Target, an HNH domain-containing protein: MKSIIPGEDDKRCFICQKYGPEHVHHCLHGPYRWLADKYGLTVHLCVSCHMLLHDKGRYDRELEALAQEAFESKYSHEEFMQIFQKNWR

Starting nanobody binder, numbered sequentially along the chain: QVQLQESGGGLVQAGGSLRLSCAASGTSSRIFVMGWYRQAPGKEREFVATILEDGGTNYADSVKGRFTISRDNAKNTVYLQMNSLKPEDTAVYYCAVLGLTPLFRRYWGQGTQVTVSS

The predicted pose of the binder on its target:
């Protein structure tokens, strides 16, 4: 599943740009994780950035908003609401 | 647009120290990540260090224990304290930031030369 998040690629950490990231981070969580997989709402992170985001949870809102923005840029707001039935923006 | 202004580069003997500074201006939004990267002649730009808004840090293995990144959120300024410098640290050092508005937009500085003589 290829990511649709702008600026993301599998060669560099989305956060720090360090080469060779080993973790896939799902921008939507819990019951929405499989939809993040399905629609490419994922970013690659190095071990350090993955641990910092996971342990803190602090930027969850921003990544959730980014996922919705990316989806709506490719599809539409109406489709997002039909599929996800939740607004993160 | 975010403007980045780097300072503190120069010529130093091996074993010496330098402190780089980079101030970000032109934005009212939060800056999520601030970081330093470097590029030696004929090589690709490489990661050096990053610091998140909340203070979380990440370092390249080659600089761990010698370099310290810090930031002053009130001044939107990031610092790199470089100790025990080696000739292989010679490079142009670039500041970069990752903003949250627009979400996750990355901006780069112009670079500052660091030259470590033996």
């Amino acid at each position: 599943m290829k990511s649709i998040i702008p600026g993301e690629d599998d060669k560099r950490c989305f956060i720090c740009q360090k080469y060779g990231p080993e973790h896939v981070h799902h921008c939507l969580h819990g019951p929405y994780r499989w939809l993040a997989d399905k629609y490419g709402l994922t970013v690659h992170l190095c071990v350090s950035c993955h641990m910092l985001l996971h342990d803190k949870g602090r930027y969850d809102r921003e990544l959730e908003a980014l996922a919705q923005e990316a989806f709506e840029s490719k599809y539409s707001h109406e489709e997002f609401m039909q599929i996800f039935q939740k607004n993160w923006r | 647009q975010v403007q980045l202004q780097e300072s503190g580069g120069g010529l130093v003997q091996a074993g010496g120290s330098l402190r780089l500074s980079c101030a970000a201006s032109g934005t009212s939004s939060r800056i999520f990540v601030m970081g330093w990267y470097r590029q030696a002649p004929g090589k690709e730009r490489e990661f050096v260090a990053t610091i998140l808004e909340d203070g979380g840090t990440n370092y390249a293995d080659s600089v761990k224990g010698r370099f310290t990144i810090s930031r002053d959120n009130a001044k939107n300024t990031v610092y790199l304290q470089m100790n025990s410098l080696k000739p292989e640290d010679t490079a142009v050092y670039y500041c970069a930031v990752l903003g949250l508005t627009p979400l996750f937009r990355r901006y780069w500085g112009q670079g500052t030369q660091v030259t470590v003589s033996s």

All structures and outcomes here are computed predictions, and none has been measured in an experiment.

## Trial 1: Both ends of the loop region

What happens when the starting binder takes R30->L in CDR1, with L103->T and F104->Y in CDR3?

Prediction: It ranks far lower, and the starting design stays as the current lead. Originally, binder R30 forms a salt bridge with target E62, while binder L103 and F104 both lie against target E62 and L66. The variant cannot be placed reliably. Losing a charge pair and making two hydrophobic residues more polar could each contribute.

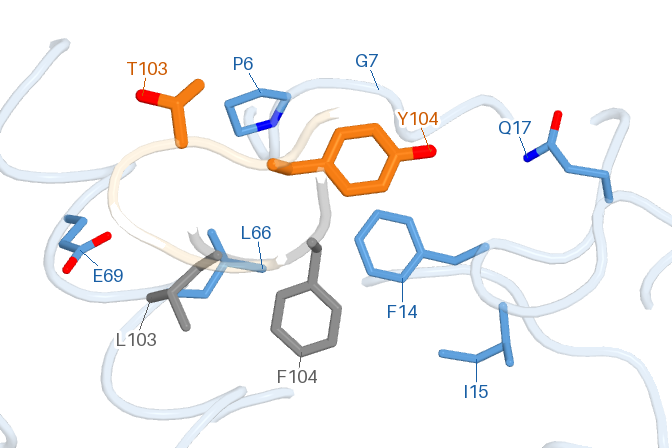
F104->Y and L103->T near target F14, L66 and E69, with old side chains gray, new ones orange and target residues blue. In every panel, a dashed line is a polar contact in that particular model; a bond that most other predictions lack is treated as absent in the text.

## Trial 2: Charges in CDR3

How does the binder respond to T101->E and F104->R?

Prediction: The modelled interface deteriorates. Binder position 101 has no lasting contact either way. At binder position 104, arginine keeps target L66 and gains a salt bridge with target E69, but gives up phenylalanine's contacts with target F14, E62 and L63. The charge pair seems a poor trade for that largely hydrophobic packing.

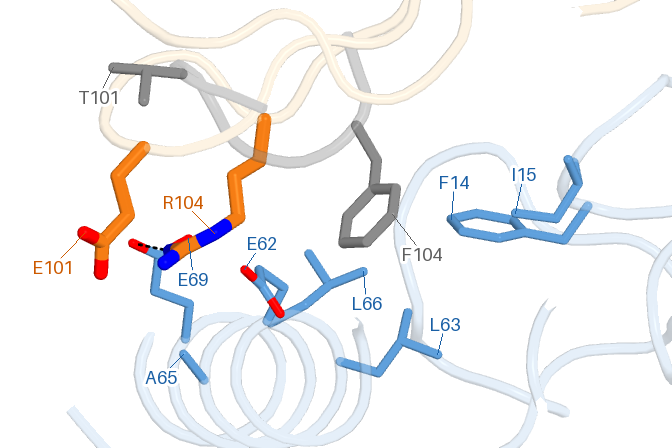
F104->R and T101->E with target F14, L63, L66 and E69.

## Trial 3: Positions 33 and 104

What follows from V33->N in CDR1 with F104->Y?

Prediction: The design falls far below the current lead. Binder V33 only grazes target I15, and the variant has no dependable placement. Both trials containing F104->Y fare badly, hinting that a hydroxyl is unwelcome beside target F14 and L63, although neither tests it alone.

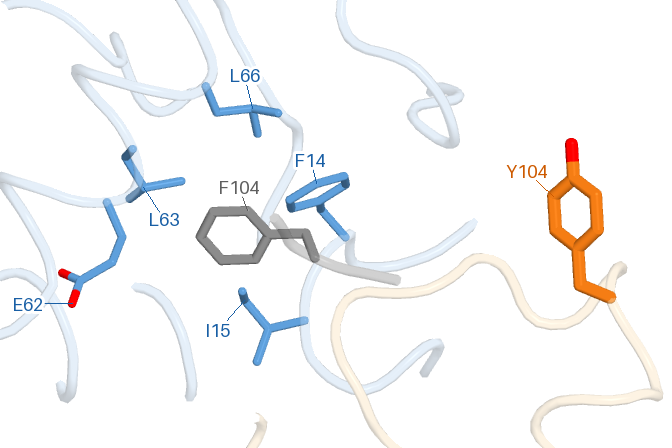
F104->Y laid onto the earlier design's pose, with target F14, L63 and L66.

## Trial 4: Positions 32 and 98

What is the effect of F32->V in CDR1 and L98->M in CDR3?

Prediction: The modelled interface improves, making this the current lead. Both binder positions still touch target I15, and position 32 keeps target Y59. Binder L52 adds contacts with target S48 and C49, although binder N58 loses its hydrogen bond to target S48 and binder R30 now sits near the like-charged target R58. A smaller valine and a flexible methionine may let the loops settle better, but their contributions cannot be separated.

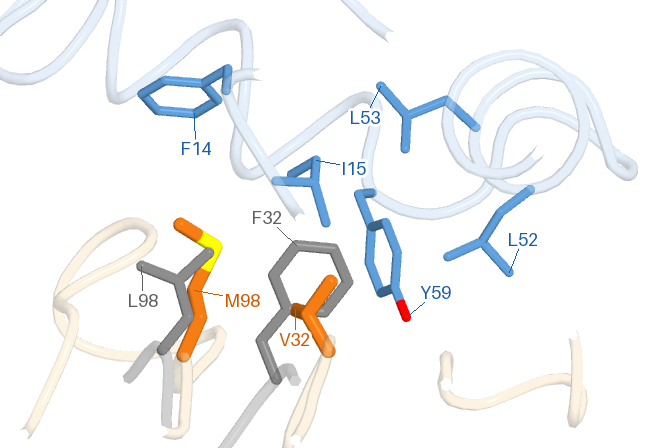
F32->V and L98->M with target F14, I15 and Y59.

## Trial 5: Positions 33 and 59

How do V33->A and, in CDR2, Y59->E compare with the current lead?

Prediction: The ranking is essentially unchanged, so neither is kept. Binder V33 rests against target I15 and C16, whereas alanine only brushes I15. Binder position 59 hardly reaches target K18 with either side chain, so glutamate gains no salt bridge. Small gains and losses elsewhere appear to cancel.

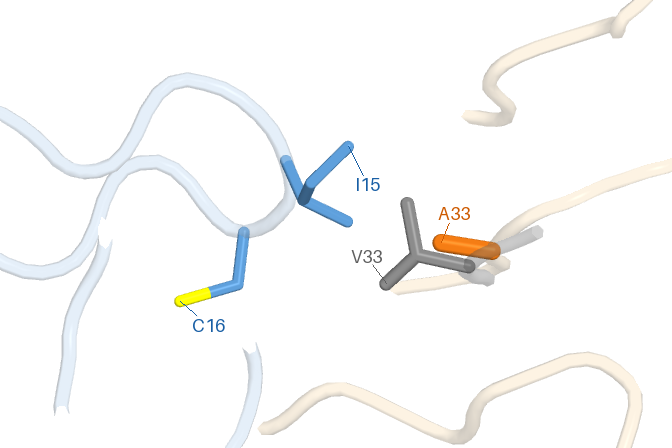
V33->A beside target I15 and C16.

## Trial 6: CDR1 and CDR2

What comes of R30->S with the CDR2 mutations N58->V and Y59->E?

Prediction: The modelled interface holds about level, and the current lead stays. Serine removes the binder's positive charge near target R58 without making a stable contact. Binder N58 lies against target K18, whereas valine only skims K18 and S48, and binder E59 again stays marginal. Any relief from repulsion may be offset by lost packing, including binder V32 against target I15.

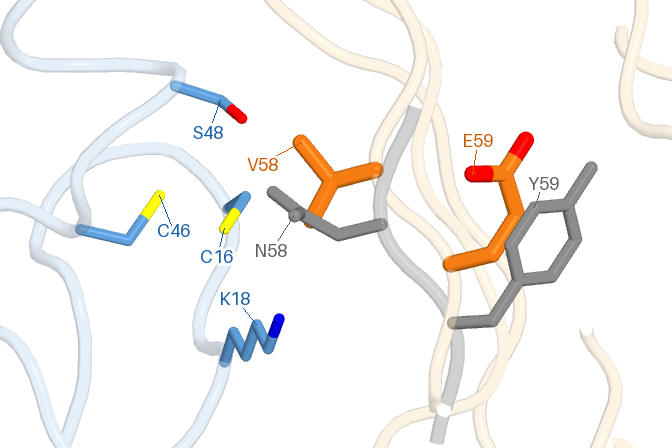
N58->V and Y59->E with target C16, K18, C46 and S48.

## Trial 7: CDR2 and CDR3

Where do L52->Y and Y59->G in CDR2, plus L100->I in CDR3, leave the binder?

Prediction: It ranks much lower. In the current lead, binder L52 nestles against target S48, C49 and L52, binder L100 meets target Y59 and E62, and binder Y59 is peripheral. No trustworthy pose emerges for the variant. Tyrosine's bulk, glycine's flexibility or isoleucine's branching could be responsible.

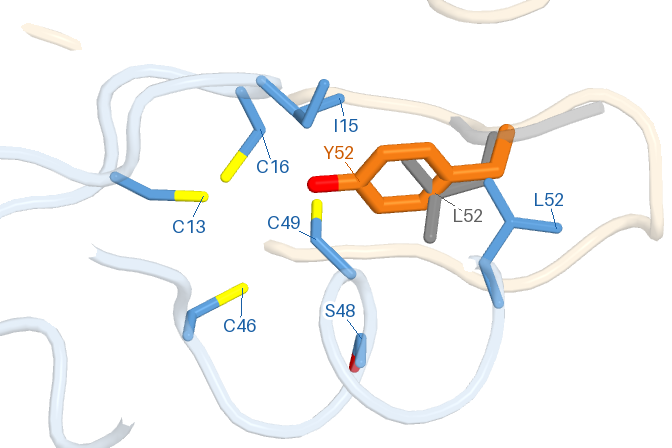
L52->Y laid onto the earlier design's pose, with target S48, C49 and L52.

## Trial 8: Two rings and a serine

What do L52->F, N58->W and, in CDR3, R106->S do together?

Prediction: The variant ranks lower. Binder F52 keeps leucine's partners, and binder W58 trades target K18 for S48 and M51. Binder R106 hydrogen-bonds to the backbone of target F14 and I15, which the short serine no longer does. That loss is a plausible cause, even though binder R30 regains its salt bridge with target E62.

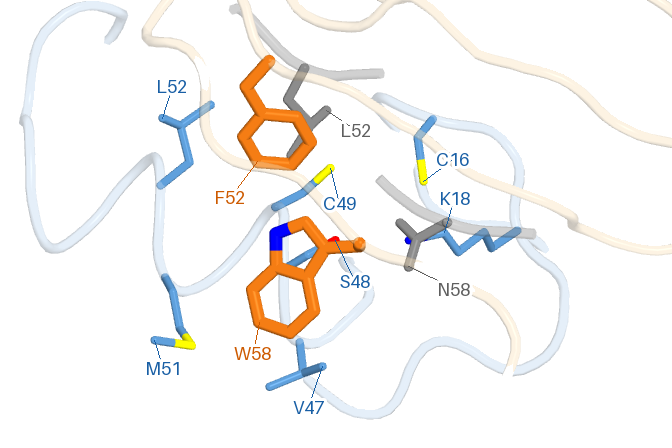
L52->F and N58->W with target S48, C49, M51 and L52.

## Trial 9: One mutation per loop

How does the binder fare with R30->L, D54->L and L100->V?

Prediction: The modelled interface deteriorates sharply. Leucine removes the binder's charge near target R58 and might seem to suit target L52, which binder D54 touches. Valine, however, shortens the side chain reaching target Y59 and E62. With the variant's position uncertain, contacts cannot identify the cause.

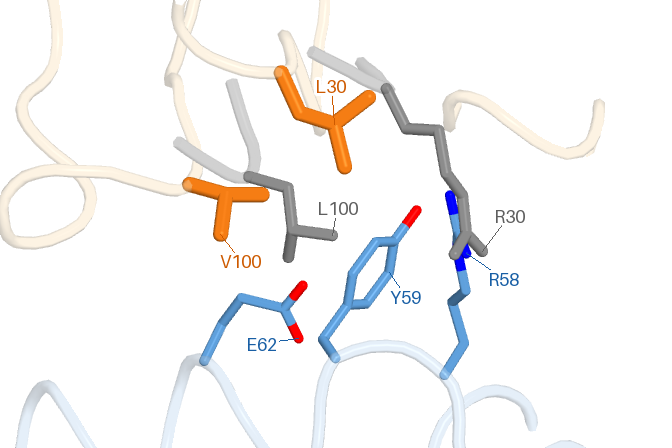
L100->V and R30->L with target R58, Y59 and E62.

## Trial 10: Along CDR3

What results from L100->Y, L103->N and R106->Q?

Prediction: The ranking drops steeply, and no reliable complex emerges. In the current lead, the two binder leucines cover target Y59, E62, A65, L66 and E69, while binder R106 bonds to the target backbone. Changing their size, polarity and charge together probably disrupts too much of CDR3's fit.

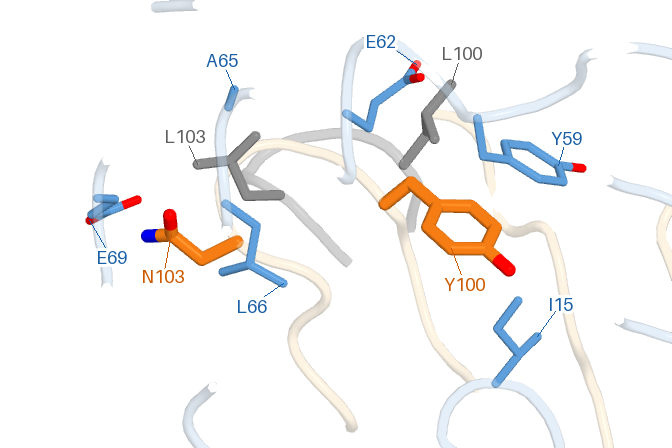
L103->N and L100->Y with target Y59, E62, A65 and L66.

## Trial 11: Side-chain size

How do V32->L and V33->W in CDR1 combine with D54->L in CDR2?

Prediction: This design ranks far lower. Both binder valines sit against target I15, and binder D54 against target L52. The variant finds no convincing placement. Crowding by tryptophan is plausible, although D54->L also appears in the poorly ranked trial 9.

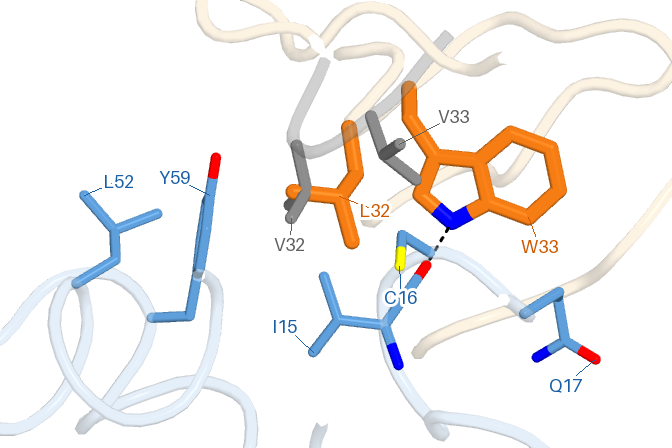
V32->L and V33->W with target I15, C16 and Y59.

## Trial 12: Neighbours in CDR2

What happens with L52->E and E53->S?

Prediction: A large deterioration of the modelled interface follows, leaving the pose unresolved. Glutamate puts a charge where binder L52 meets target C49 and L52. Serine removes the carboxylate through which binder E53 pairs with target R58 and hydrogen-bonds to target Y59. Either change could be costly.

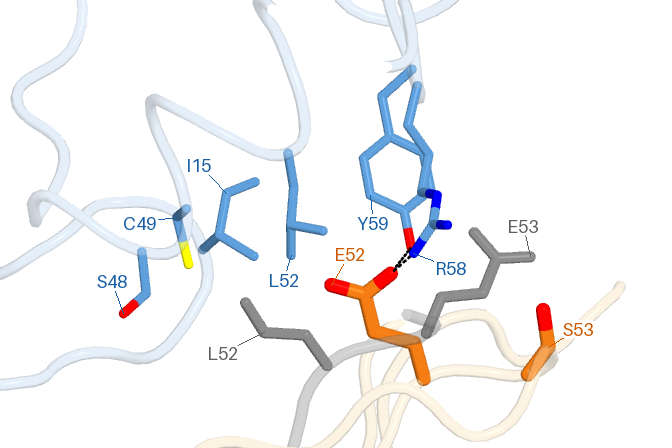
L52->E and E53->S with target C49, L52, R58 and Y59.

## Trial 13: Positions 50 and 104

What is the effect of T50->F in CDR2 with F104->D?

Prediction: The variant ranks much lower, and its pose shifts. Binder position 50 moves from target C16 to E69. Aspartate at binder position 104 abandons phenylalanine's broad hydrophobic contact and only grazes target E62, a like charge. Both the added bulk and the acid may displace the binder.

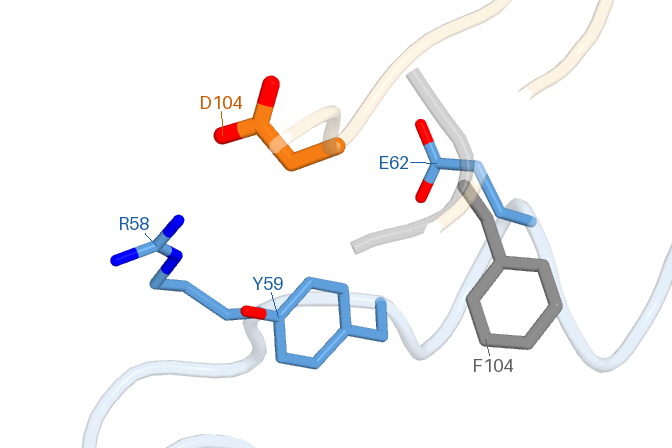
F104->D with the old binder laid onto the new pose, near target R58, Y59 and E62.

## Trial 14: CDR1 and CDR3

What do R30->S, V33->A and, in CDR3, R105->K produce?

Prediction: The design ranks higher and becomes the current lead. Binder S30 removes the like charge near target R58, A33 only brushes target I15, and binder position 105 has no lasting contact either way. Binder N58 recovers its hydrogen bond to target S48, and binder Y37 packs against target Q17. Reduced repulsion may help, but R30->S and V33->A each appeared in neutral trials, so no single mutation earns the credit.

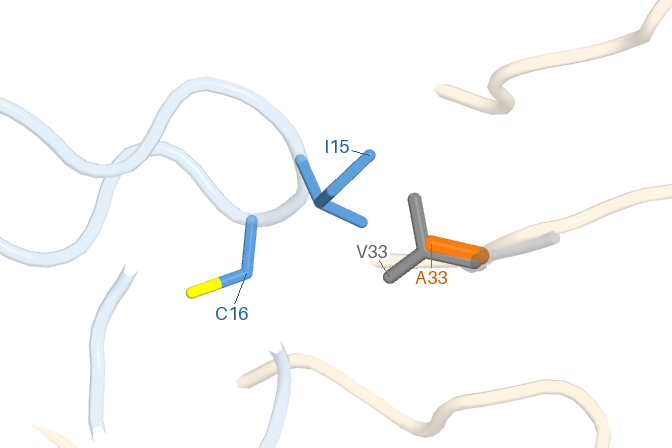
V33->A next to target I15 and C16.

## Trial 15: Two glutamines

How does the current lead respond to D54->Q and L100->Q?

Prediction: The modelled interface deteriorates greatly. Binder Q54 still touches target L52, and binder Q100 keeps target Y59 and E62, even adding a hydrogen bond to E62. The contacts do not explain the drop, though burying a polar amide in place of leucine may carry a cost.

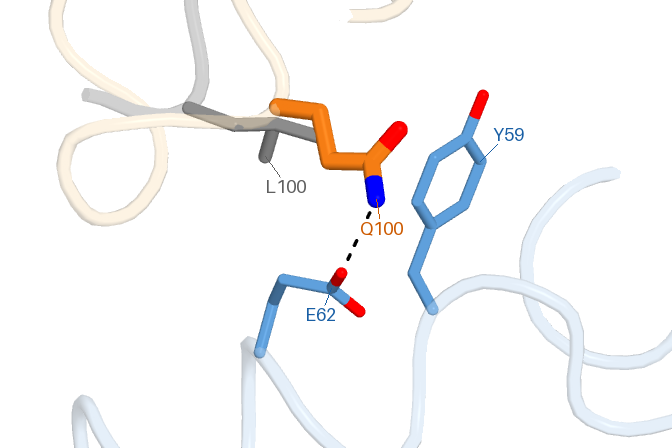
L100->Q with target Y59 and E62.

## Trial 16: Positions 58 and 102

What follows from N58->V in CDR2 and P102->S in CDR3?

Prediction: The design ranks higher, and both mutations are kept. Binder V58 gives up asparagine's hydrogen bond to target S48 but packs against target C16, K18 and C46. Binder position 102 has no stable contact before or after. Binder S30 gains a hydrogen bond to target R58, and target K18 gains bonds to the binder's Y59 backbone and D61. Valine seems to suit the cysteine patch here, but it was part of neutral trial 6, so context or P102->S may matter.

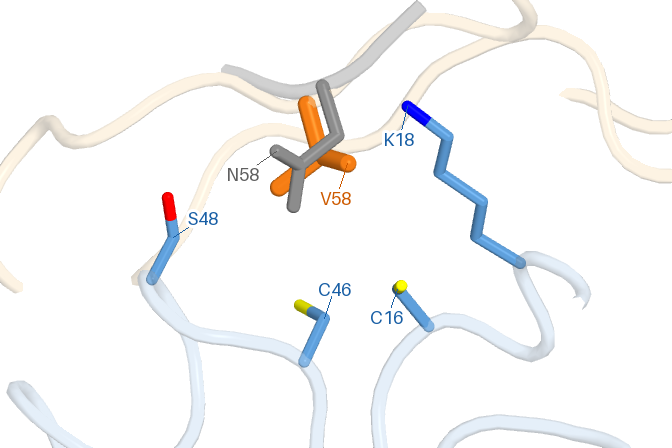
N58->V with target C16, K18, C46 and S48.

## What the predictions favor

The best design comes from trial 16 and carries R30->S, F32->V, V33->A, N58->V, L98->M, P102->S and R105->K. It ranks far higher than the start, with a confidently modelled interface.

Final sequence: QVQLQESGGGLVQAGGSLRLSCAASGTSSSIVAMGWYRQAPGKEREFVATILEDGGTVYADSVKGRFTISRDNAKNTVYLQMNSLKPEDTAVYYCAVMGLTSLFKRYWGQGTQVTVSS

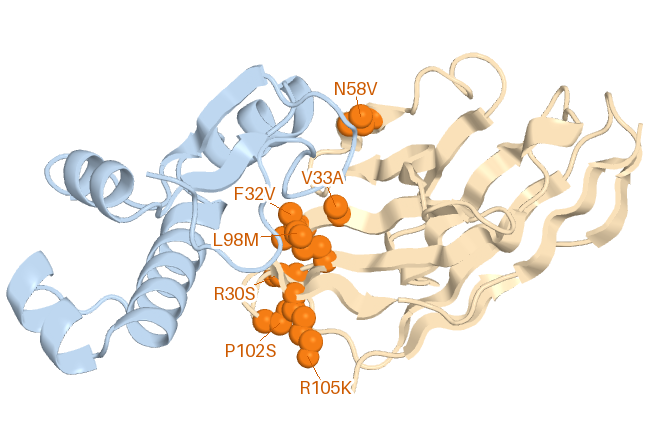
The whole final complex, with the target pale blue, the binder pale orange and side chains that differ from the start as orange spheres.

The predictions favor a hydrophobic CDR3, with binder L100, L103 and F104 covering the target surface around F14, Y59, E62, L63 and L66. Moderate nonpolar side chains suit the rest: binder V32 and M98 at target I15, binder V58 at target C16 and C46, and binder L52 at target C49 and L52. Framework residues Y37 and F47 cover target C16 to K18.

Polar contacts complete the modelled interface. Binder R106 bonds to the backbone of target F14 and I15, binder S30 and E53 engage target R58, and binder E44 and D61 pair with target R12 and K18, respectively.

The predictions disfavor polar or charged replacements at binder positions 103 and 104, large rings at 33, 50 and 52, and replacing D54, L100 or R106. These cautions all come from combined mutations, so each individual effect remains an inference.